Scientist: The target is a co-chaperone DjlA N-terminal domain-containing protein from Hahellaceae.

Target sequence: MLTKFLDALCNGSTTDRSEQKHSLEVLTAAMLYQVARVDMAIDAAELARIRSFVDNTFSLAAGELEQCMDEAASLADNATSLYELTSELNKALDAADRYGIIENMWLVALADGQIDKYEEQVIRRSSELLYVPHGEFIRARHAAEAKSTASPTA

Starting minibinder: VSDEDSSDNEAAIRKLRRRIRILKLFAIFLIPLFKRAGVSDEKIERLVDFFSDLADAYQEKMEKIKRKS

Predicted starting complex, target first:
């Protein structure tokens, strides 16, 4: 079932694609909404930029674009729905991929200086969305710290 | 009051910096998903370019606030 869902996204041929093939589009738009809403309100200019990006990047019909943007706004307000959306996509990733994503997040956060609580919360939430166990989440942080200190300071 | 104005500018800078940091993390989350879903390299490049452009816009806003003070 999950493999067939991901194959449908890649192939774009199934009858269900108009309802389900936009999972990456909706997830992407929802995550961008979350960034823009950190100040409690999305700016109309930011919304237009997100809409234009989705339209230009994904070949959506006009009715599909509106549906995608509406669903993304709803998902950005509802964390439980984001969890469900990512669970279907996540099954295409193996454990090494998931771990690698989390380690790379730690590496990027460390490169920008000391990690603040908001960055740690985003990485923790991402590990939950990717089904990375807590022990692996911690191991990924330690691995990233070791790589940061083993490299010449920049 | 100048202390209050400086505090407002500092808060605005923190919010913009937070947006930039979160954008970088979301790009790291999304790119592997796009690759595994079989999204073309062209579309992945558009995603990277959009996140970079948006981060740059936030960075420029921060620098304008700093120059005004």
């Amino acid at each position: 079932m999950l493999t067939k869902f991901l194959d449908a996204l890649c192939n774009g041929s199934t009858t269900d694609r108009s309802e389900q093939k936009h999972s990456l589009e909706v997830l992407t738009a929802a995550m961008l909404y979350q960034v823009a809403r950190v100040d409690m309100a999305i700016d109309a200019a930011e919304l237009a930029r997100i809409r234009s990006f989705v339209d230009n990047t994904f070949s959506l019909a006009a009715g599909e674009l509106e549906q995608c943007m509406d669903e993304a706004a709803s998902l950005a307000d509802n964390a439980t729905s984001l969890y469900e959306l990512t669970s279907e996509l996540n099954k295409a990733l193996d454990a090494a991929d998931r771990y690698g994503i989390i380690e790379n997040m730690w590496l990027v956060a460390l490169a920008d200086g000391q990690i603040d609580k908001y960055e740690e919360q985003v990485i923790r939430r991402s590990s939950e969305l990717l089904y990375v166990p807590h022990g692996e989440f911690i191991r990924a942080r330690h691995a990233a710290e070791a790589k940061s200190t083993a490299s010449p300071t920049a | 009051v100048s202390d209050e104005d400086s505090s407002d500018n500092e808060a605005a800078i923190r919010k913009l910096r937070r947006r930039i940091r979160i954008l970088k993390l979301f790009a790291i989350f999304l790119i592997p998903l796009f690759k595994r879903a079989g999204v073309s390299d062209e579309k992945i490049e558009r995603l990277v370019d959009f996140f970079s452009d948006l981060a740059d816009a936030y960075q420029e806003k921060m620098e304008k606030i700093k120059r005004k003070s």

Colleague: All structures and outcomes here are computed predictions, not experimental measurements.

Scientist: The first round changes the binder's isoleucine 22 to valine, isoleucine 28 to valine and phenylalanine 34 to lysine. What happens?

Colleague: Predicted affinity is far lower, and the binder cannot be placed reliably. In the parent, the best design so far, these first-helix residues meet the target's Val122, Met105 and Phe58, respectively. Shortening two hydrophobic side chains and charging another may weaken that packing.

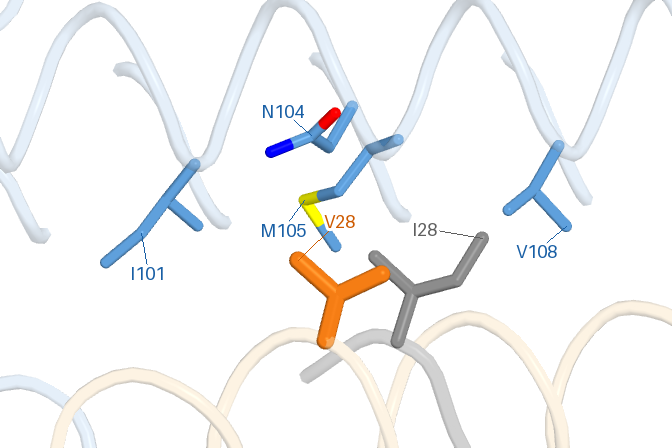
Isoleucine 28 to valine near target Ile101, Asn104, Met105 and Val108, with the old side chain gray, the new one orange and target residues blue. Throughout, dashed lines are the polar contacts of just the one model drawn; some don't hold up in repeat predictions, and the text doesn't count them.

Scientist: What about arginine 21 to glutamate, leucine 30 to phenylalanine and phenylalanine 50 to leucine?

Colleague: Computed binding goes down sharply, with no dependable pose. The parent's Arg21 forms salt bridges with target Asp116 and Glu119, which would probably repel glutamate. The other replacements resize side chains lying against target Met31 and Phe53, so the cause is unresolved.

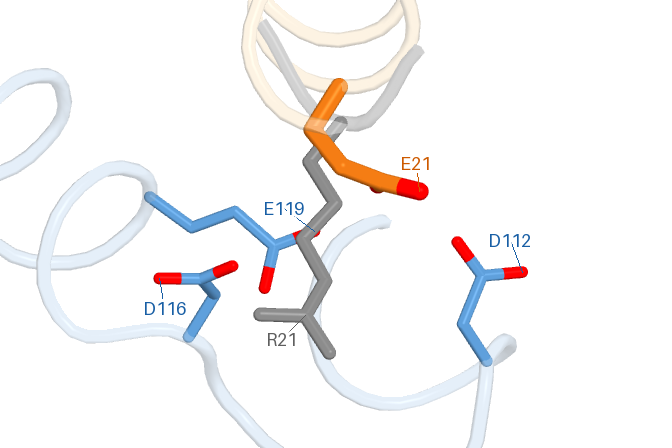
Arginine 21 to glutamate beside target Asp112, Asp116 and Glu119.

Scientist: And arginine 18 to tryptophan, arginine 21 to tyrosine and lysine 24 to tyrosine?

Colleague: That ranks far lower, and its placement is uncertain. The parent's Arg18 rests against target Tyr118, while Arg21 and Lys24 pair with the target's acidic Asp116, Glu119 and Asp112. Neutral aromatic rings cannot supply those salt bridges.

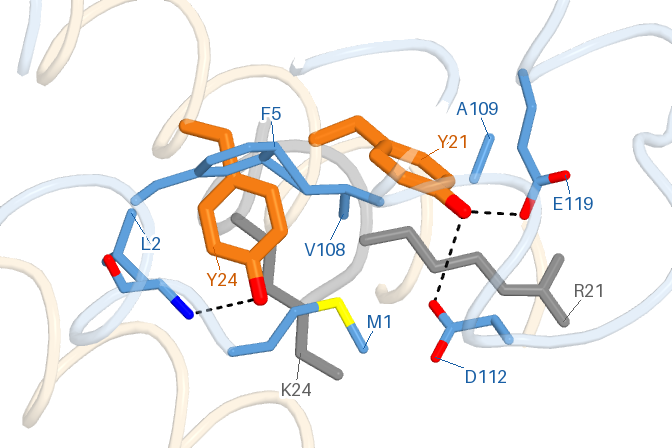
Arginine 21 to tyrosine and lysine 24 to tyrosine near target Val108, Asp112 and Glu119.

Scientist: Next come lysine 15 to leucine, arginine 18 to tyrosine and leucine 54 to phenylalanine.

Colleague: They are computed to be strongly unfavorable, leaving no trustworthy pose. The binder loses positive charges near target Asp39 and Tyr118, and gains bulk on its second helix, where Leu54 only grazes target Leu32 and Arg49. Either could matter.

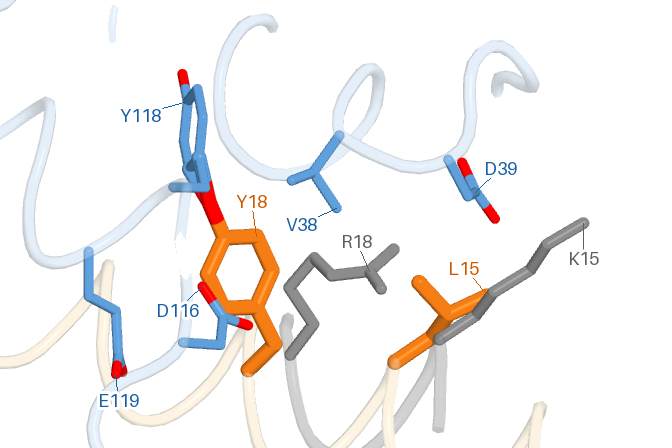
Arginine 18 to tyrosine and lysine 15 to leucine near target Val38, Asp39 and Tyr118.

Scientist: What does leucine 33 to glutamate do alone?

Colleague: It is predicted to be severely deleterious, and no convincing complex emerges. The parent's Leu33 nestles against target Leu89 and Leu93. Burying a carboxylate among those leucines would probably cost its hydration with little in return.

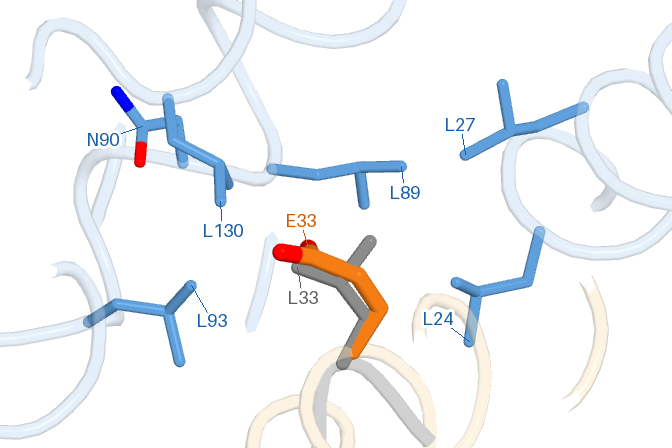
Leucine 33 to glutamate, laid onto the parent's pose, near target Leu24, Leu89 and Leu93.

Scientist: And its neighbor, proline 32 to arginine?

Colleague: Predicted affinity is lower. The binder's proline sits against target Ile101, whereas arginine only brushes Ile101 and Asp97. Binder Phe26 also loses target Val122, and Phe29 loses Leu129. Proline's compact ring may help seat this stretch of helix.

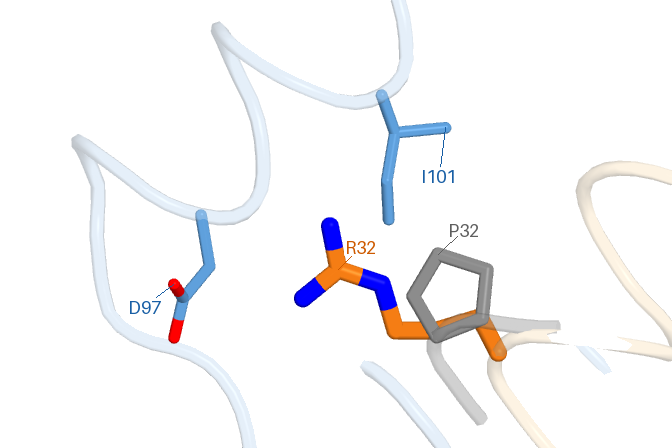
Proline 32 to arginine near target Asp97 and Ile101.

Scientist: How about arginine 18 to glutamine, arginine 19 to lysine and aspartate 53 to serine?

Colleague: Computed binding goes up greatly, and this becomes the parent. Binder Gln18 keeps target Tyr118 and adds Val38. Lys19 retains the salt bridges to target Asp39 and Glu46 while extending its packing from Val35 to Ala36 and Val38. On the second helix, Ser53 hydrogen-bonds to target Arg49, which the aspartate hardly reaches. A closer fit may explain the gain, though no single replacement can be credited.

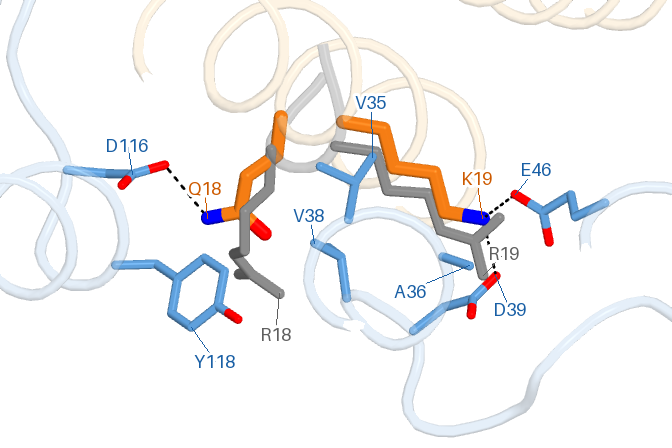
Arginine 19 to lysine and arginine 18 to glutamine near target Val35, Val38, Asp39, Glu46 and Tyr118.

Scientist: What if isoleucine 28 to valine is made by itself?

Colleague: It is predicted to be neutral, so the parent stays. Valine keeps target Asn104 and Met105 but falls short of Val108. That contact seems dispensable, which suggests the other replacements mattered more in the first round.

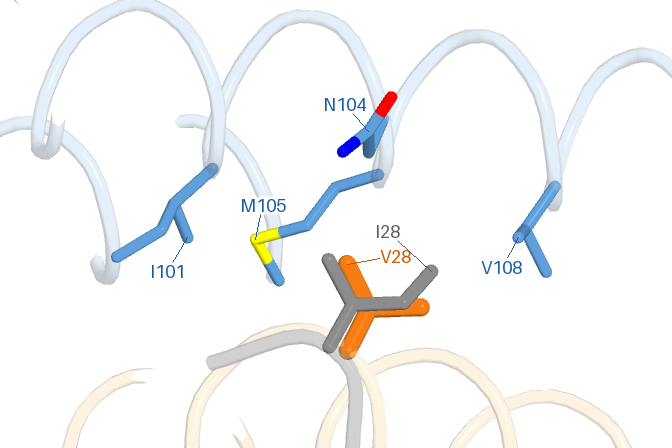
Isoleucine 28 to valine beside target Asn104, Met105 and Val108.

Scientist: Now isoleucine 31 to valine, proline 32 to threonine and arginine 46 to serine.

Colleague: The variant ranks far lower and has no reliable pose. Binder Ile31 has no steady partner on the target, but Pro32 meets target Ile101, and Arg46 lies along Thr57 and hydrogen-bonds to the backbone of Asn56. Serine is probably too short to do the same.

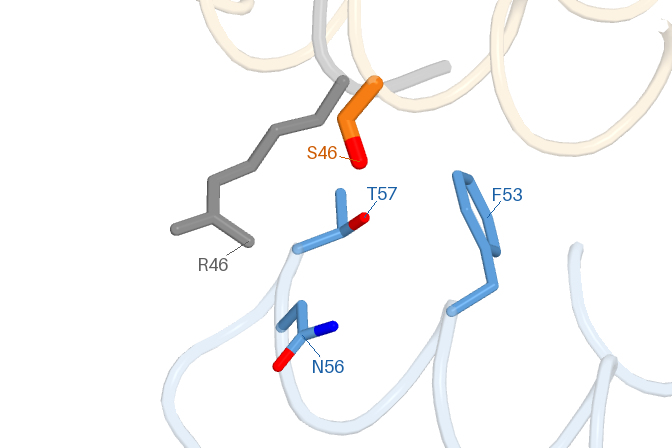
Arginine 46 to serine near target Phe53, Asn56 and Thr57.

Scientist: What of lysine 15 to leucine, isoleucine 22 to leucine and alanine 57 to methionine?

Colleague: Together they are computed to be unfavorable. Binder Leu15 still meets target Asp39, without a complementary charge, and Met57 reaches target Arg49. Leu22 keeps target Tyr118 but loses Val35, Glu119 and Val122. Binder Phe29 also trades target Met31, Leu129 and Leu130 for Leu82 and Leu85, so the effects are hard to separate.

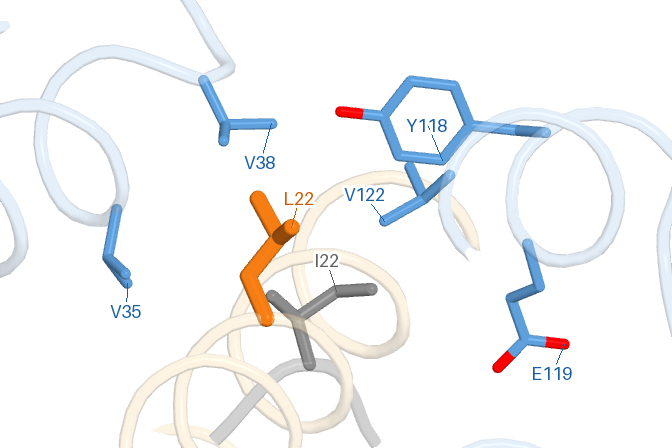
Isoleucine 22 to leucine near target Val35, Tyr118, Glu119 and Val122.

Scientist: And leucine 25 to proline, leucine 33 to lysine and valine 39 to isoleucine?

Colleague: Predicted affinity is much lower, with the pose left undetermined. The parent's Leu25 fits against target Met105, Val122 and Ile123, and proline could both vacate that space and kink the helix. Lys33 would bring charge to target Leu89 and Leu93. The loop replacement, at the edge of target Leu24, looks milder.

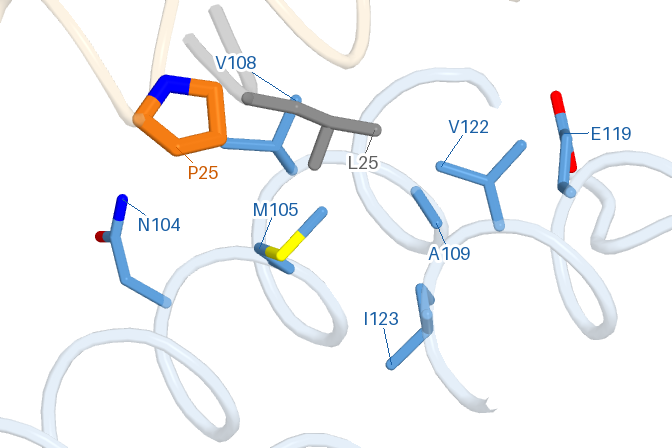
Leucine 25 to proline near target Met105, Glu119, Val122 and Ile123.

Scientist: Then there are phenylalanine 34 to glutamine, valine 39 to alanine and phenylalanine 50 to arginine.

Colleague: Computed binding goes down steeply. Binder Gln34 only skims target Leu24 and Phe58, where the ring fits closely, and Ala39 has no steady contact. Arg50 keeps target Phe53 and gains a hydrogen bond to the Asn56 backbone, but gives up Leu32 and Arg49. That bond apparently cannot repay the lost hydrophobic packing.

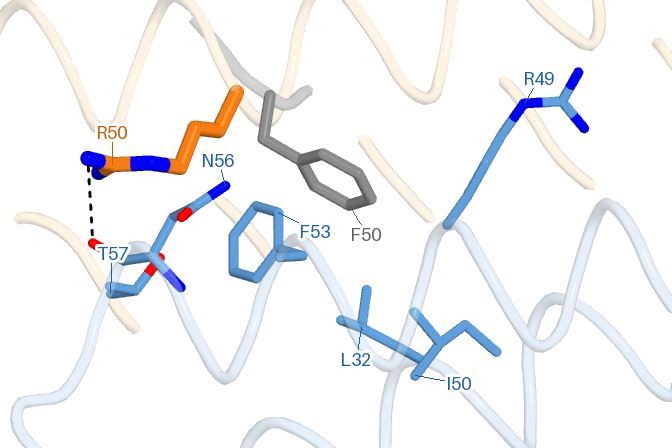
Phenylalanine 50 to arginine near target Leu32, Arg49, Phe53 and Asn56.

Scientist: What about glutamine 59 to arginine?

Colleague: It ranks far lower. Neither side chain at this second-helix position touches the target steadily. Binder Leu33 loses target Leu93, but the contacts do not explain so large a drop.

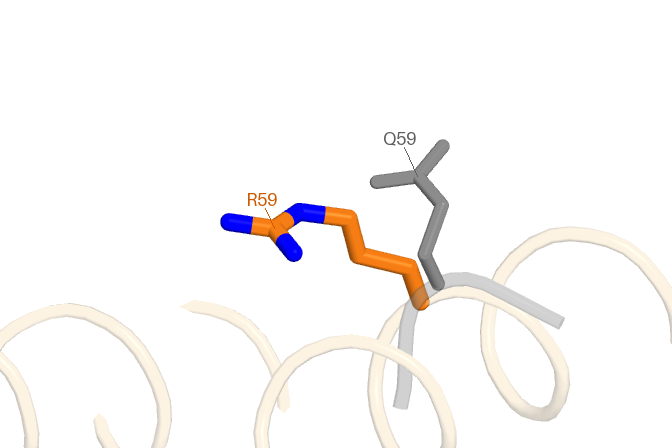
Glutamine 59 to arginine, with no target residue close enough to draw.

Scientist: And phenylalanine 51 to valine?

Colleague: That is predicted to be strongly deleterious. The binder's ring reaches target Leu32, and valine does not. Elsewhere, binder Ile22 loses target Val35 and Val122, and Arg21 replaces Lys24 as the partner of target Asp112. The ring may therefore also brace the binder's helices in position.

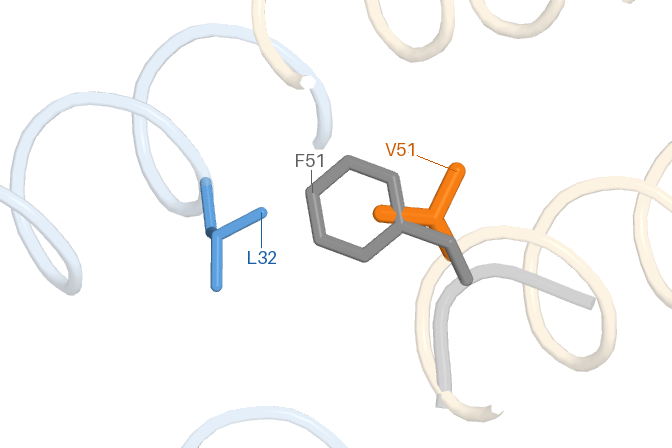
Phenylalanine 51 to valine beside target Leu32.

Scientist: How do phenylalanine 26 to leucine, leucine 33 to proline and arginine 46 to glutamine fare?

Colleague: Predicted affinity is far lower, and no credible pose appears. The parent's Phe26 spans target Met31, Gln34, Val35 and Val122, a broad surface for leucine to cover. Proline may distort the helix at target Leu89 and Leu93, and glutamine may miss the backbone of target Asn56.

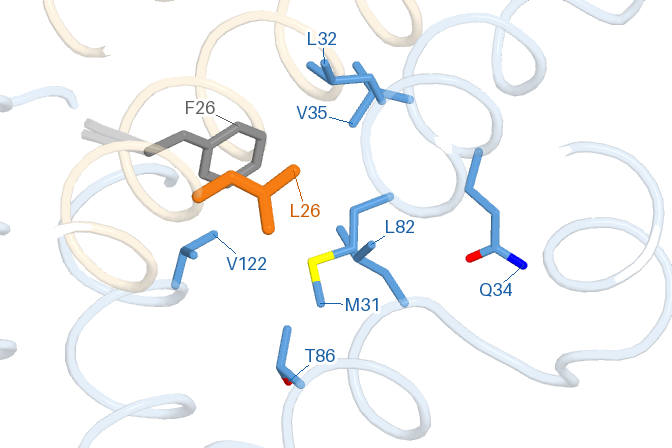
Phenylalanine 26 to leucine near target Met31, Gln34, Val35 and Val122.

Scientist: Next are lysine 24 to methionine, leucine 25 to methionine and leucine 54 to alanine.

Colleague: The set is computed to be highly unfavorable. Binder Met24 keeps target Val108 but forfeits the salt bridge to Asp112. Met25 retains leucine's partners and adds target Val108 and Ala109, while Ala54 loses a faint contact with target Leu32. The missing charge or weaker support within the binder may outweigh the added contacts.

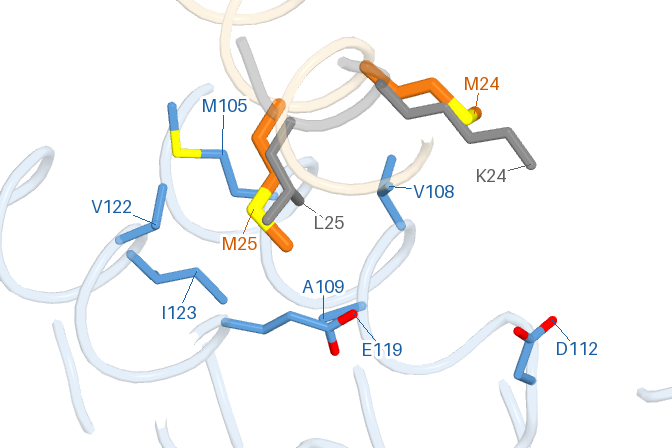
Leucine 25 to methionine and lysine 24 to methionine near target Met105, Val108, Ala109 and Asp112.

Scientist: What about phenylalanine 29 to methionine, alanine 37 to arginine and valine 39 to glutamate?

Colleague: Computed binding goes up, making this the new parent. Binder Met29 leaves the ring's partners, target Met31, Ser126, Leu129 and Leu130, for Leu82, Leu85, Leu89 and Met105, a hydrophobic patch that may suit its flexibility. Arg37 makes a salt bridge with target Glu88 and a hydrogen bond to the His22 backbone, both beyond alanine. Arg37 and Glu39 also settle against target Leu24, which the old residues merely graze. Their separate contributions are unknown.

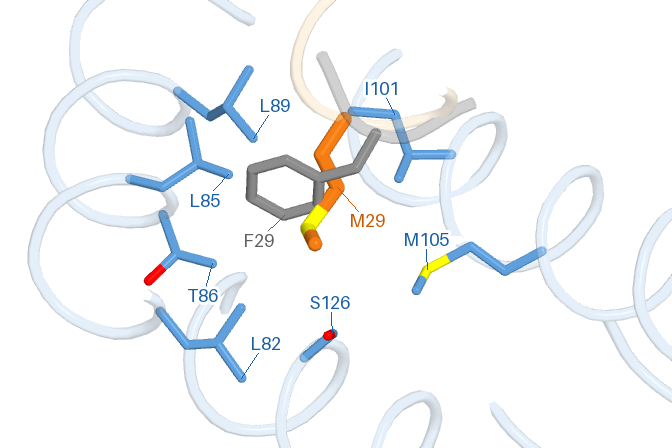
Phenylalanine 29 to methionine among target Leu82, Leu85, Leu89 and Met105.

Scientist: And leucine 23 to lysine, phenylalanine 26 to isoleucine and alanine 57 to isoleucine?

Colleague: That ranks much lower. Binder Lys23 keeps target Val35 and adds a salt bridge to Glu46, and Ile57 reaches target Arg49. However, Ile26 loses target Gln34, and binder Lys19 loses Val35. Removing the ring or charging a hydrophobic position may cost more than the new contacts provide.

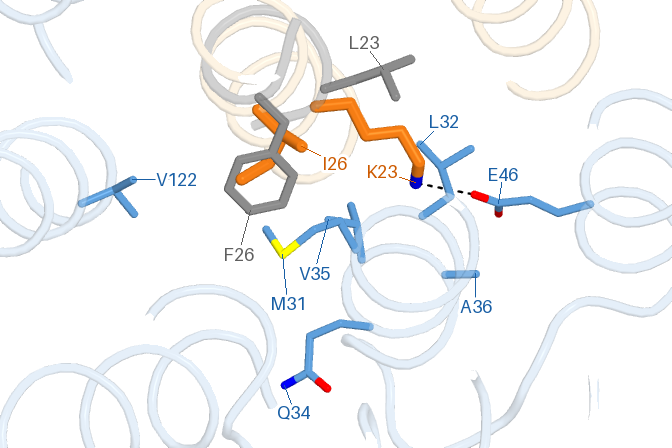
Phenylalanine 26 to isoleucine and leucine 23 to lysine near target Met31, Gln34, Val35 and Glu46.

Scientist: What does isoleucine 22 to leucine do alone, on this parent?

Colleague: Predicted affinity is higher, and the replacement is kept. The binder's side chain exchanges target Val122 for Val35 and Tyr118, although binder Lys19 loses a hydrogen bond to the backbone of target Ala36. Leucine's shape may fit better here. Its earlier appearance came with other replacements and a different parent, either of which could explain that loss.

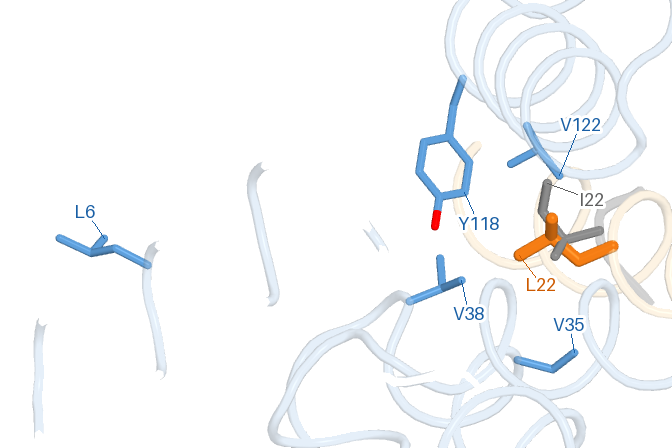
Isoleucine 22 to leucine near target Val35, Tyr118 and Val122.

Scientist: Which design is best overall?

Colleague: That last one, which ranks far higher than the start and has a confidently predicted interface. It carries Gln18, Lys19, Leu22, Met29, Arg37, Glu39 and Ser53.

Final sequence: VSDEDSSDNEAAIRKLRQKIRLLKLFAIMLIPLFKRRGESDEKIERLVDFFSSLADAYQEKMEKIKRKS

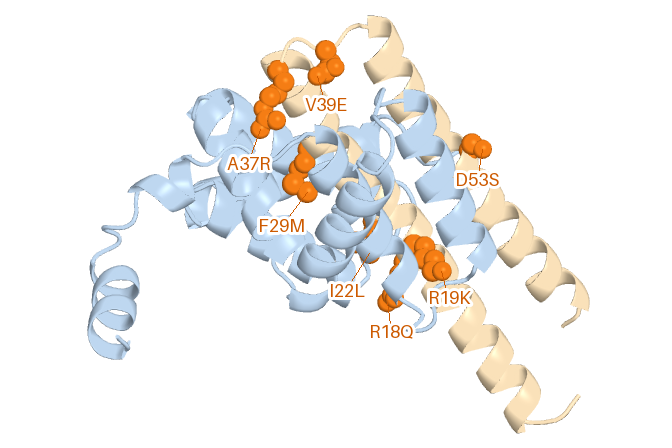
The whole final complex, with the target pale blue, the binder pale orange and side chains that differ from the start as orange spheres.

Scientist: So what does this target want from a binder?

Colleague: The predictions favor a hydrophobic face along the first helix. Binder Leu22, Leu23 and Phe26 gather around target Val35, Leu25 meets Met105 and Val122, and Met29 and Leu33 reach the leucines around Leu89. Binder Pro32 suits target Ile101, and position 28 tolerates isoleucine or valine. The aromatic rings of binder Phe34, Phe50 and Phe51 cover target Phe58, Phe53 and Leu32.

Around that core, they favor positive charges facing the target's acids: binder Lys19 toward Asp39 and Glu46, Arg21 and Lys24 near Asp112 and Glu119, and Arg37 toward Glu88. Binder Gln18, Arg46 and Ser53 supply hydrogen bonds. Many of these preferences are inferred from grouped replacements.

The clearest things to avoid are glutamate at binder position 33, arginine at 32 or 59, and a small side chain like valine at 51. More tentatively, the predictions disfavor new prolines in the first helix and trading hydrophobic packing for an extra polar contact.